# A nanobody against a helix and strand surface of a drug:proton antiporter

The surface this nanobody covers joins a helical face, with both polar and nonpolar side chains, to a hydrophobic stretch of strand and nearby loops. It belongs to a drug:proton antiporter from Alphaproteobacteria, and the sequence shown may be one domain of that protein.

Target: MSLSISVTEDLETCFALRHQVFVEEQGVPVEEEQDALDGSATHLLALQDGVPVGTARIVFNGNTAKIGRVCVLSSTRGTGLGAKLIEAAVDAARARPGVTKAKLGAQIHALGFYEKLGFTAFGPVYDDAGIDHRDMVRDFT

Starting nanobody: QLQLVESGGGLVQAGGSMRLSCAASRNIEFLLVGWHRQAPGKQRELVAKILLTYANYADSVKGRFTISRDNTKNTVYLQMNSLKVEDTAVYYCAAFDFAERREYWGQGTQVTVSS

Computed backbone of the complex, before any changes:
């Protein structure tokens, strides 16, 4: 069994994974799932034995990498894939000159997962696409 | 190996509807599956494709055609509504297997739209 996680130009496969998880499973409105940032963002794709199983998006702004759109197929949950995907996104962010931190908006039920990966929650709970979130940050310095 | 067999083509009046089926010989859940068409004297063009639940369409068929899949039957469908004479073509089912990095094609089914 081999796992590959890398930066990709294959946006449509990333979009298919996001659609399955966010739209079909979580009920995010289809018109809100993709946005104008997708065309310029960095996208990661996880392949397990060549099969697409997970994705993440990184949007860079100044010294900050915003990690978002993180998802894995339901059949691969509980296997450590989600954690490996986030660490790959952090690694890609650290490699960009001038980037000193990663941020994300975590769904409220996932705070513990990101805390184990070195993120710290901050700020208030807020609604995004009908789901409660909190911001989280991991400082590289 | 993967075999793809199209069915459901034939003659239909303009404005009518038709559903094509593409039966696969094995599980297609993680394959990128699509419908292509080739009219006489024209290059083959993508009509619609689906990966998981995510579908994309050529501009010429948006709002009229719907691709869907039933993984329990290993089958992909193309529902074609509001058919036009220019939709006349041989329609091919194709699938891409990411693990093998290999593309598979069916033999095609003729769709003829009469005015």
């Amino acid at each position: 069994m081999s796992l590959s996680i890398s930066v990709t130009e294959d946006l449509e496969t990333c979009f298919a994974l996001r659609h399955q998880v966010f739209v079909e499973e979580q009920g995010v409105p289809v018109e809100e799932e993709q946005d104008a940032l997708d065309g310029s963002a960095t996208h990661l794709l996880a392949l397990q034995d060549g099969v697409p199983v997970g994705t993440a998006r990184i949007v860079f702004n100044g010294n900050t990498a915003k990690i978002g759109r993180v998802c894995v197929l339901s059949s691969t949950r509980g296997t450590g894939l989600g954690a490996k995907l986030i660490e790959a996104a952090v690694d890609a962010a650290r490699a960009r000159p001038g980037v000193t931190k990663a941020k994300l908006g975590a769904q409220i039920h996932a705070l513990g997962f990101y805390e184990k990966l070195g993120f710290t929650a901050f700020g208030p709970v807020y609604d995004d696409a009908g789901i409660d979130h909190r911001d989280m940050v991991r400082d590289f310095t | 190996q993967l075999q793809l067999v199209e069915s459901g083509g034939g003659l239909v009046q303009a404005g009518g509807s038709m559903r094509l089926s593409c039966a696969a010989s094995r599980n297609i859940e993680f394959l990128l599956v699509g419908w292509h068409r080739q009219a006489p004297g024209k290059q083959r063009e993508l009509v619609a494709k689906i990966l998981l639940t995510y579908a994309n369409y050529a501009d010429s068929v948006k709002g009229r055609f719907t691709i869907s899949r039933d993984n329990t039957k290993n089958t992909v469908y193309l529902q074609m509504n509001s058919l036009k004479v220019e939709d006349t073509a041989v329609y091919y089912c194709a699938a891409f297997d990411f693990a093998e990095r290999r593309e598979y094609w069916g033999q095609g089914t003729q769709v003829t739209v009469s005015s």

All structures and outcomes here are computed predictions, not laboratory measurements. Numbering runs sequentially along each chain and follows no antibody scheme.

At the start, the binder's CDR2 loop lies along the helical face, where its K49 forms a salt bridge with target E12. CDR1 and CDR3 meet the strand. Each trial mutates the parent sequence, meaning the best binder so far, and is compared with it.

## The CDR3 and CDR2 contacts

Trial 1 makes F98R in CDR3, replacing a ring that rests on target P52. The variant ranks far worse. It has no reliable placement on the target, which suggests that a flexible, charged side chain is a poor substitute for a flat ring against proline.

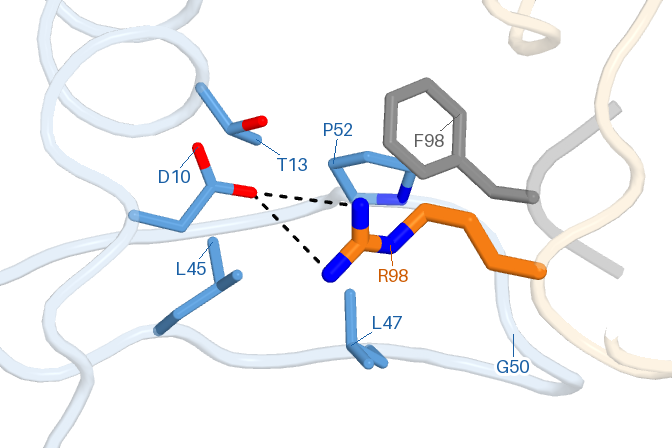
F98R near target T13, G50 and P52, with the old side chain gray, the new one orange and target residues blue. Here and below, any dashes link polar atoms that lie close in one sampled model; only those that persist from model to model count as bonds in the text.

Trial 2 combines T53S and Y54R in CDR2. T53 hydrogen-bonds to target H19 and Q20 and touches E24, while Y54 lies against target F15, A16 and H19 and hydrogen-bonds to Q34. Predicted affinity is much lower, and the binding position becomes uncertain. Losing the ring or the threonine methyl could loosen the fit.

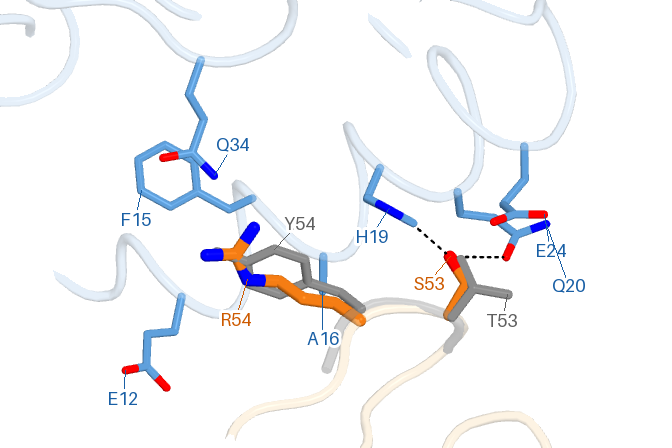
T53S and Y54R with target F15, A16, H19, Q20, E24 and Q34.

Trial 3 introduces R101K at a CDR3 position with no consistent target contact. The variant ranks far better and becomes the parent sequence. Lysine keeps the positive charge and likewise forms no lasting contact, so the contacts do not explain the gain.

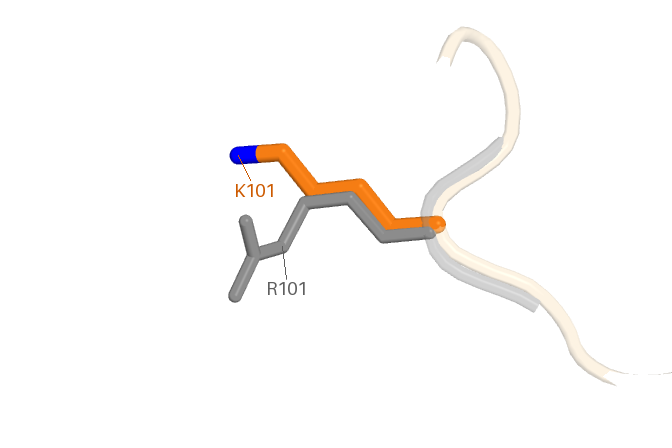
R101K, with no target residue close enough to be drawn.

Trial 4 pairs L51F with F98S. The CDR2 leucine sits against target T13 and A16, and the CDR3 phenylalanine against P52. Computed binding goes down sharply, with no dependable arrangement of the complex. A ring at 51 may crowd the helix, and serine may leave the proline uncovered, but these effects are not separated.

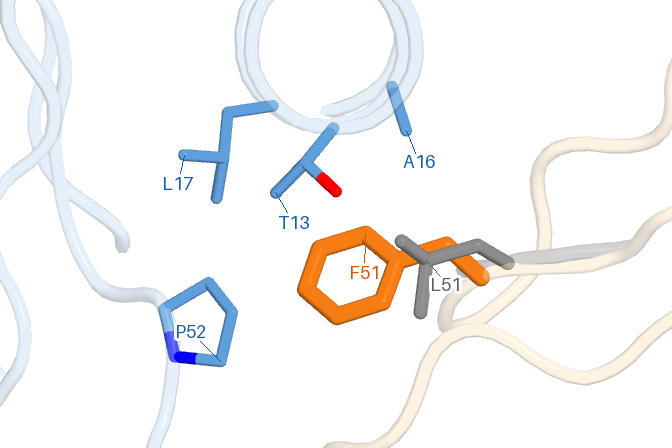
L51F with target T13, A16, L17 and P52.

Trial 5 makes Y54L alone, changing the tyrosine that covers target F15, A16 and H19 and bonds to Q34. The modelled interface deteriorates greatly. Leucine keeps the helix contacts, and binder L52 now also reaches target A16, but the bond to Q34 disappears. Nonpolar contact alone seems insufficient here, so the hydroxyl, the ring or both probably matter.

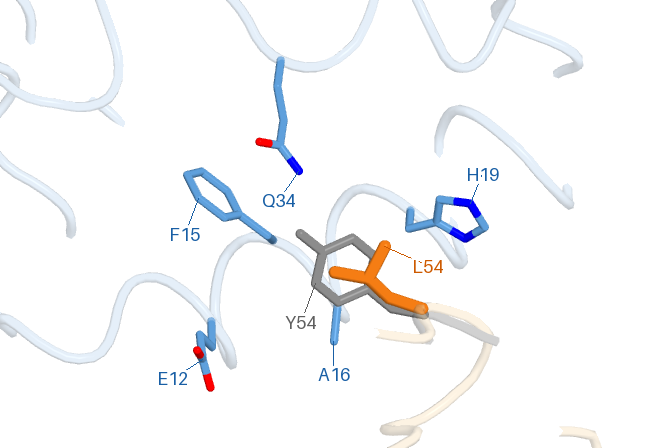
Y54L with target F15, A16, H19 and Q34.

## CDR1 and CDR3 across strand and helix

Trial 6 combines F30V and A99T. F30 in CDR1 spans target V51 and L73, while A99 in CDR3 only grazes target D49, G50 and V51. The variant is expected to be a much weaker binder. Valine retains only V51, and threonine brushes D49 and V51. Shorter reach at 30 is a plausible cause, although branching at 99 may contribute.

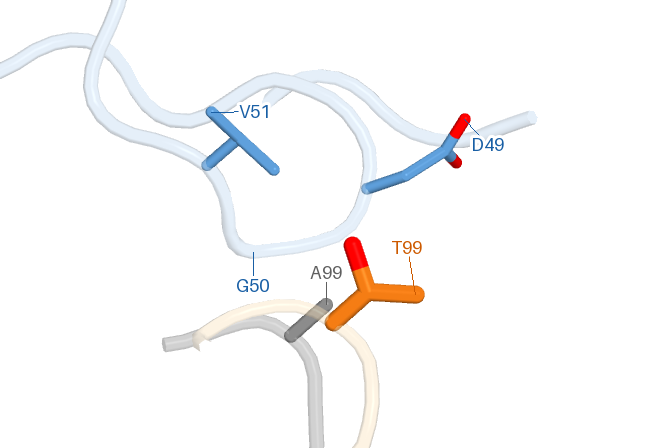
A99T beside target D49, G50 and V51.

Trial 7 adds hydroxyls through F30Y and F98Y, to rings that touch target V51 and L73, and target P52, respectively. The pair ranks far worse. Those contacts persist, and binder Y98 gains a hydrogen bond to target T13, so no lost contact explains the drop. Partly burying a hydroxyl may cost more than the bond returns.

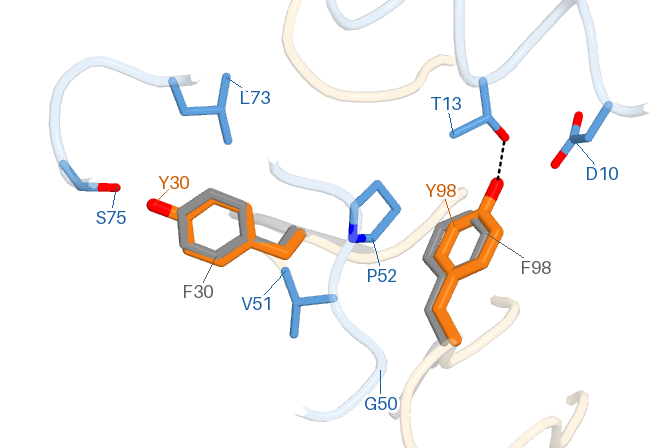
F30Y and F98Y with target T13, V51, P52 and L73.

Trial 8 makes L32W in CDR1, where leucine has no stable contact with the target. Predicted affinity is higher, and the mutation is carried forward. Tryptophan lies against target E12 and A16 and hydrogen-bonds to T13. Binder N56 gains a bond to target E12, while binder T53 loses its bond to target H19. The large indole probably fills space that leucine cannot reach.

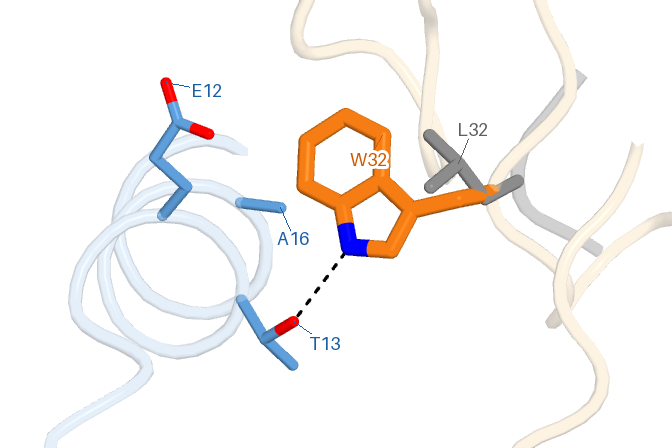
L32W with target E12, T13 and A16.

## The hydrophobic patches at target A16 and V51

Trial 9 combines L51D and Y54F. The leucine touches target T13 and A16, and the tyrosine covers target F15, A16 and H19 while bonding to Q34. Computed binding falls steeply, and the nanobody cannot be placed with confidence. Aspartate brings charge to a nonpolar contact and phenylalanine lacks the bonding hydroxyl, so either could be responsible.

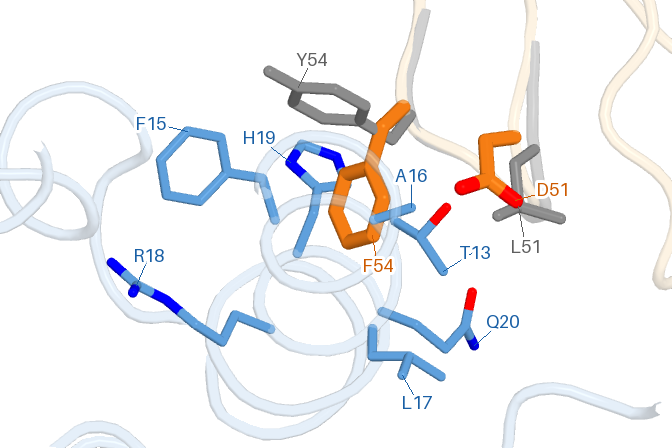
L51D and Y54F, laid onto the earlier design's pose, with target T13, F15, A16 and H19.

Trial 10 makes F30M and L51T, altering the ring on target V51 and L73 and the leucine on target T13 and A16. The variant ranks far worse, with no well-defined binding position. Flexible methionine and shorter, more polar threonine may each cover their patch less well.

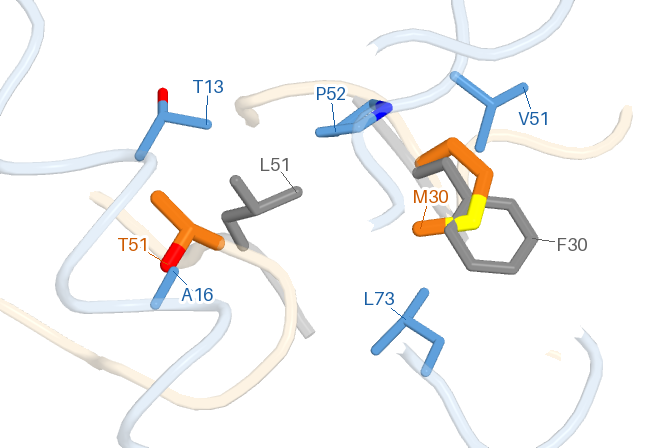
F30M and L51T, laid onto the earlier design's pose, with target T13, A16, V51 and L73.

Trial 11 applies F30Y alone to the ring on target V51 and L73. Predicted affinity is about the same, and the parent sequence stays. Tyrosine keeps both partners, so the site appears to tolerate a hydroxyl. This points toward F98Y as the liability in trial 7, although the parent sequence then lacked W32.

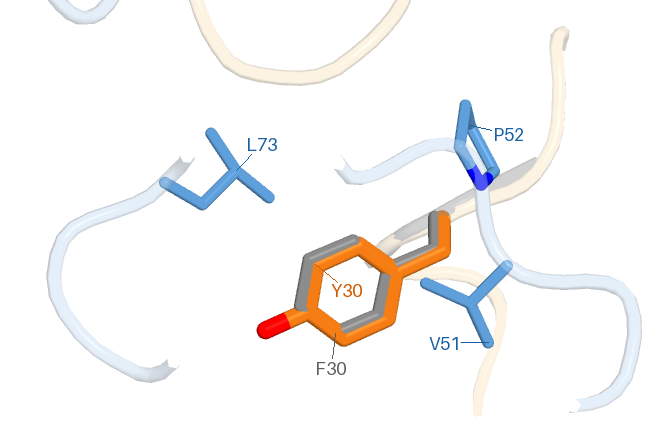
F30Y with target V51, P52 and L73.

## Around target E12 and T13

Trial 12 makes N56H in CDR2, where asparagine hydrogen-bonds to target E12. Computed binding is essentially unchanged, and the mutation is not kept. Histidine preserves the bond, and binder T53 regains its bond to target H19. The two side chains seem to serve similarly as donors to the glutamate.

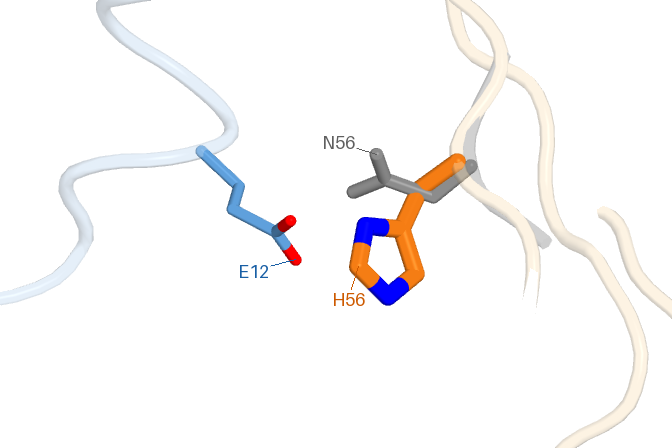
N56H beside target E12.

Trial 13 pairs F30I with F98S. In the parent sequence, F30 touches target V51 and L73, and F98 touches target T13 as well as P52. The modelled interface deteriorates severely. Isoleucine holds only V51, and serine makes no persistent contact. Reduced nonpolar coverage is the likely cause, though neither mutation is isolated.

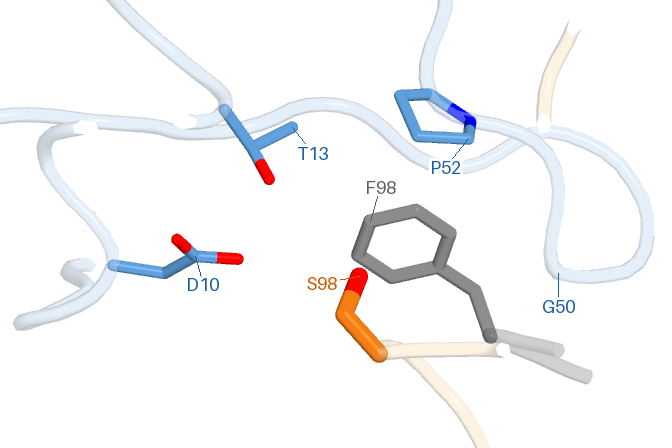
F98S with target D10, T13, G50 and P52.

Trial 14 combines L31F and N56L. L31 in CDR1 has no regular target contact, and N56 bonds to target E12. The variant is expected to be a stronger binder, and both mutations are kept. Binder F31 still makes no regular contact, while L56 rests against E12 without the hydrogen bond. Leucine may suit the glutamate's methylene groups, or phenylalanine may help shape CDR1, so the credit cannot be assigned.

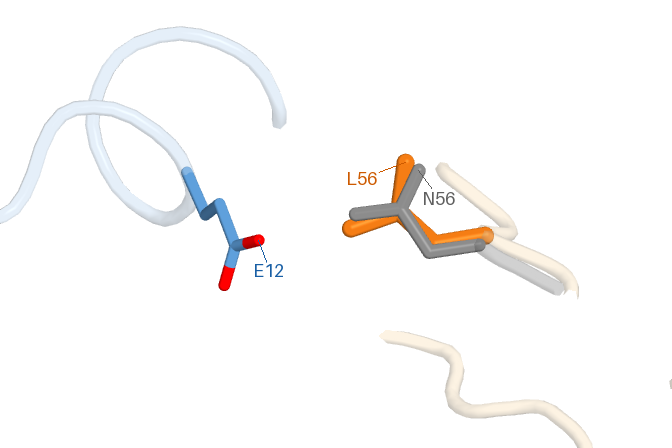
N56L beside target E12.

Trial 15 makes W32Y, replacing the indole that covers target E12, T13 and A16 and bonds to T13. The variant ranks worse and is not kept. Tyrosine trades these contacts for a hydrogen bond to E12. Binder F98 also loses target T13, and binder A99 loses its packing and backbone hydrogen bond with target G50. The broader indole may therefore help seat CDR3 as well.

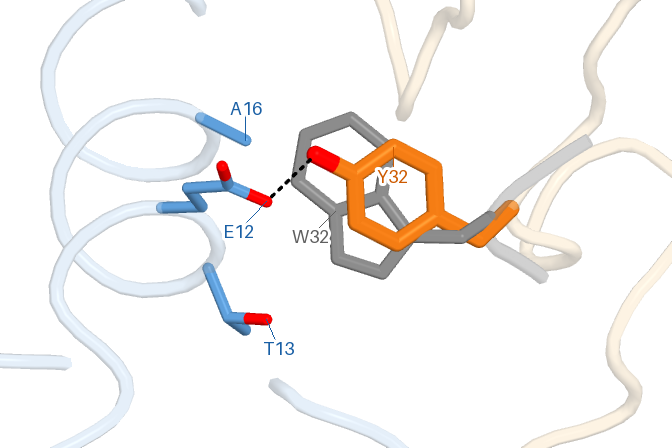
W32Y with target E12, T13 and A16.

## The interface as a whole

The best design comes from trial 14 and carries L31F, L32W, N56L and R101K. It ranks far better than the start, and its interface is predicted with confidence.

Final nanobody: QLQLVESGGGLVQAGGSMRLSCAASRNIEFFWVGWHRQAPGKQRELVAKILLTYALYADSVKGRFTISRDNTKNTVYLQMNSLKVEDTAVYYCAAFDFAEKREYWGQGTQVTVSS

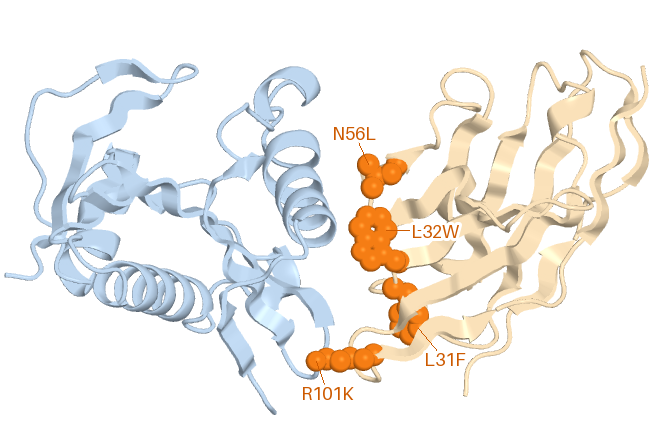
The final complex, with the target pale blue, the binder pale orange and side chains that differ from the start as orange spheres.

On the helical face, the predictions favor large aromatic side chains that both pack and hydrogen-bond: binder W32 over target E12, T13 and A16, and binder Y54 over target F15, A16 and H19, bonding to Q34. Around them, the best design keeps binder K49 paired with target E12, nonpolar binder L51 and L52 against the helix, and binder T53 bonded to target Q20. Binder position 56 need not hydrogen-bond, since leucine is favored there together with F31. Lysine is preferred to arginine at 101, for reasons the contacts do not show.

On the strand side, the predictions favor an aromatic ring at binder position 30, phenylalanine or tyrosine, spanning target V51 and L73. They also favor phenylalanine at 98 over target P52, with binder A99 lying backbone to backbone with target G50.

They disfavor arginine at binder position 98, leucine at 54 and tyrosine at 32. Paired mutations argue, less directly, against nonaromatic residues at 30, serine or tyrosine at 98, and charged, polar or bulkier replacements for L51. An added hydrogen bond does not by itself ensure higher predicted affinity for this surface.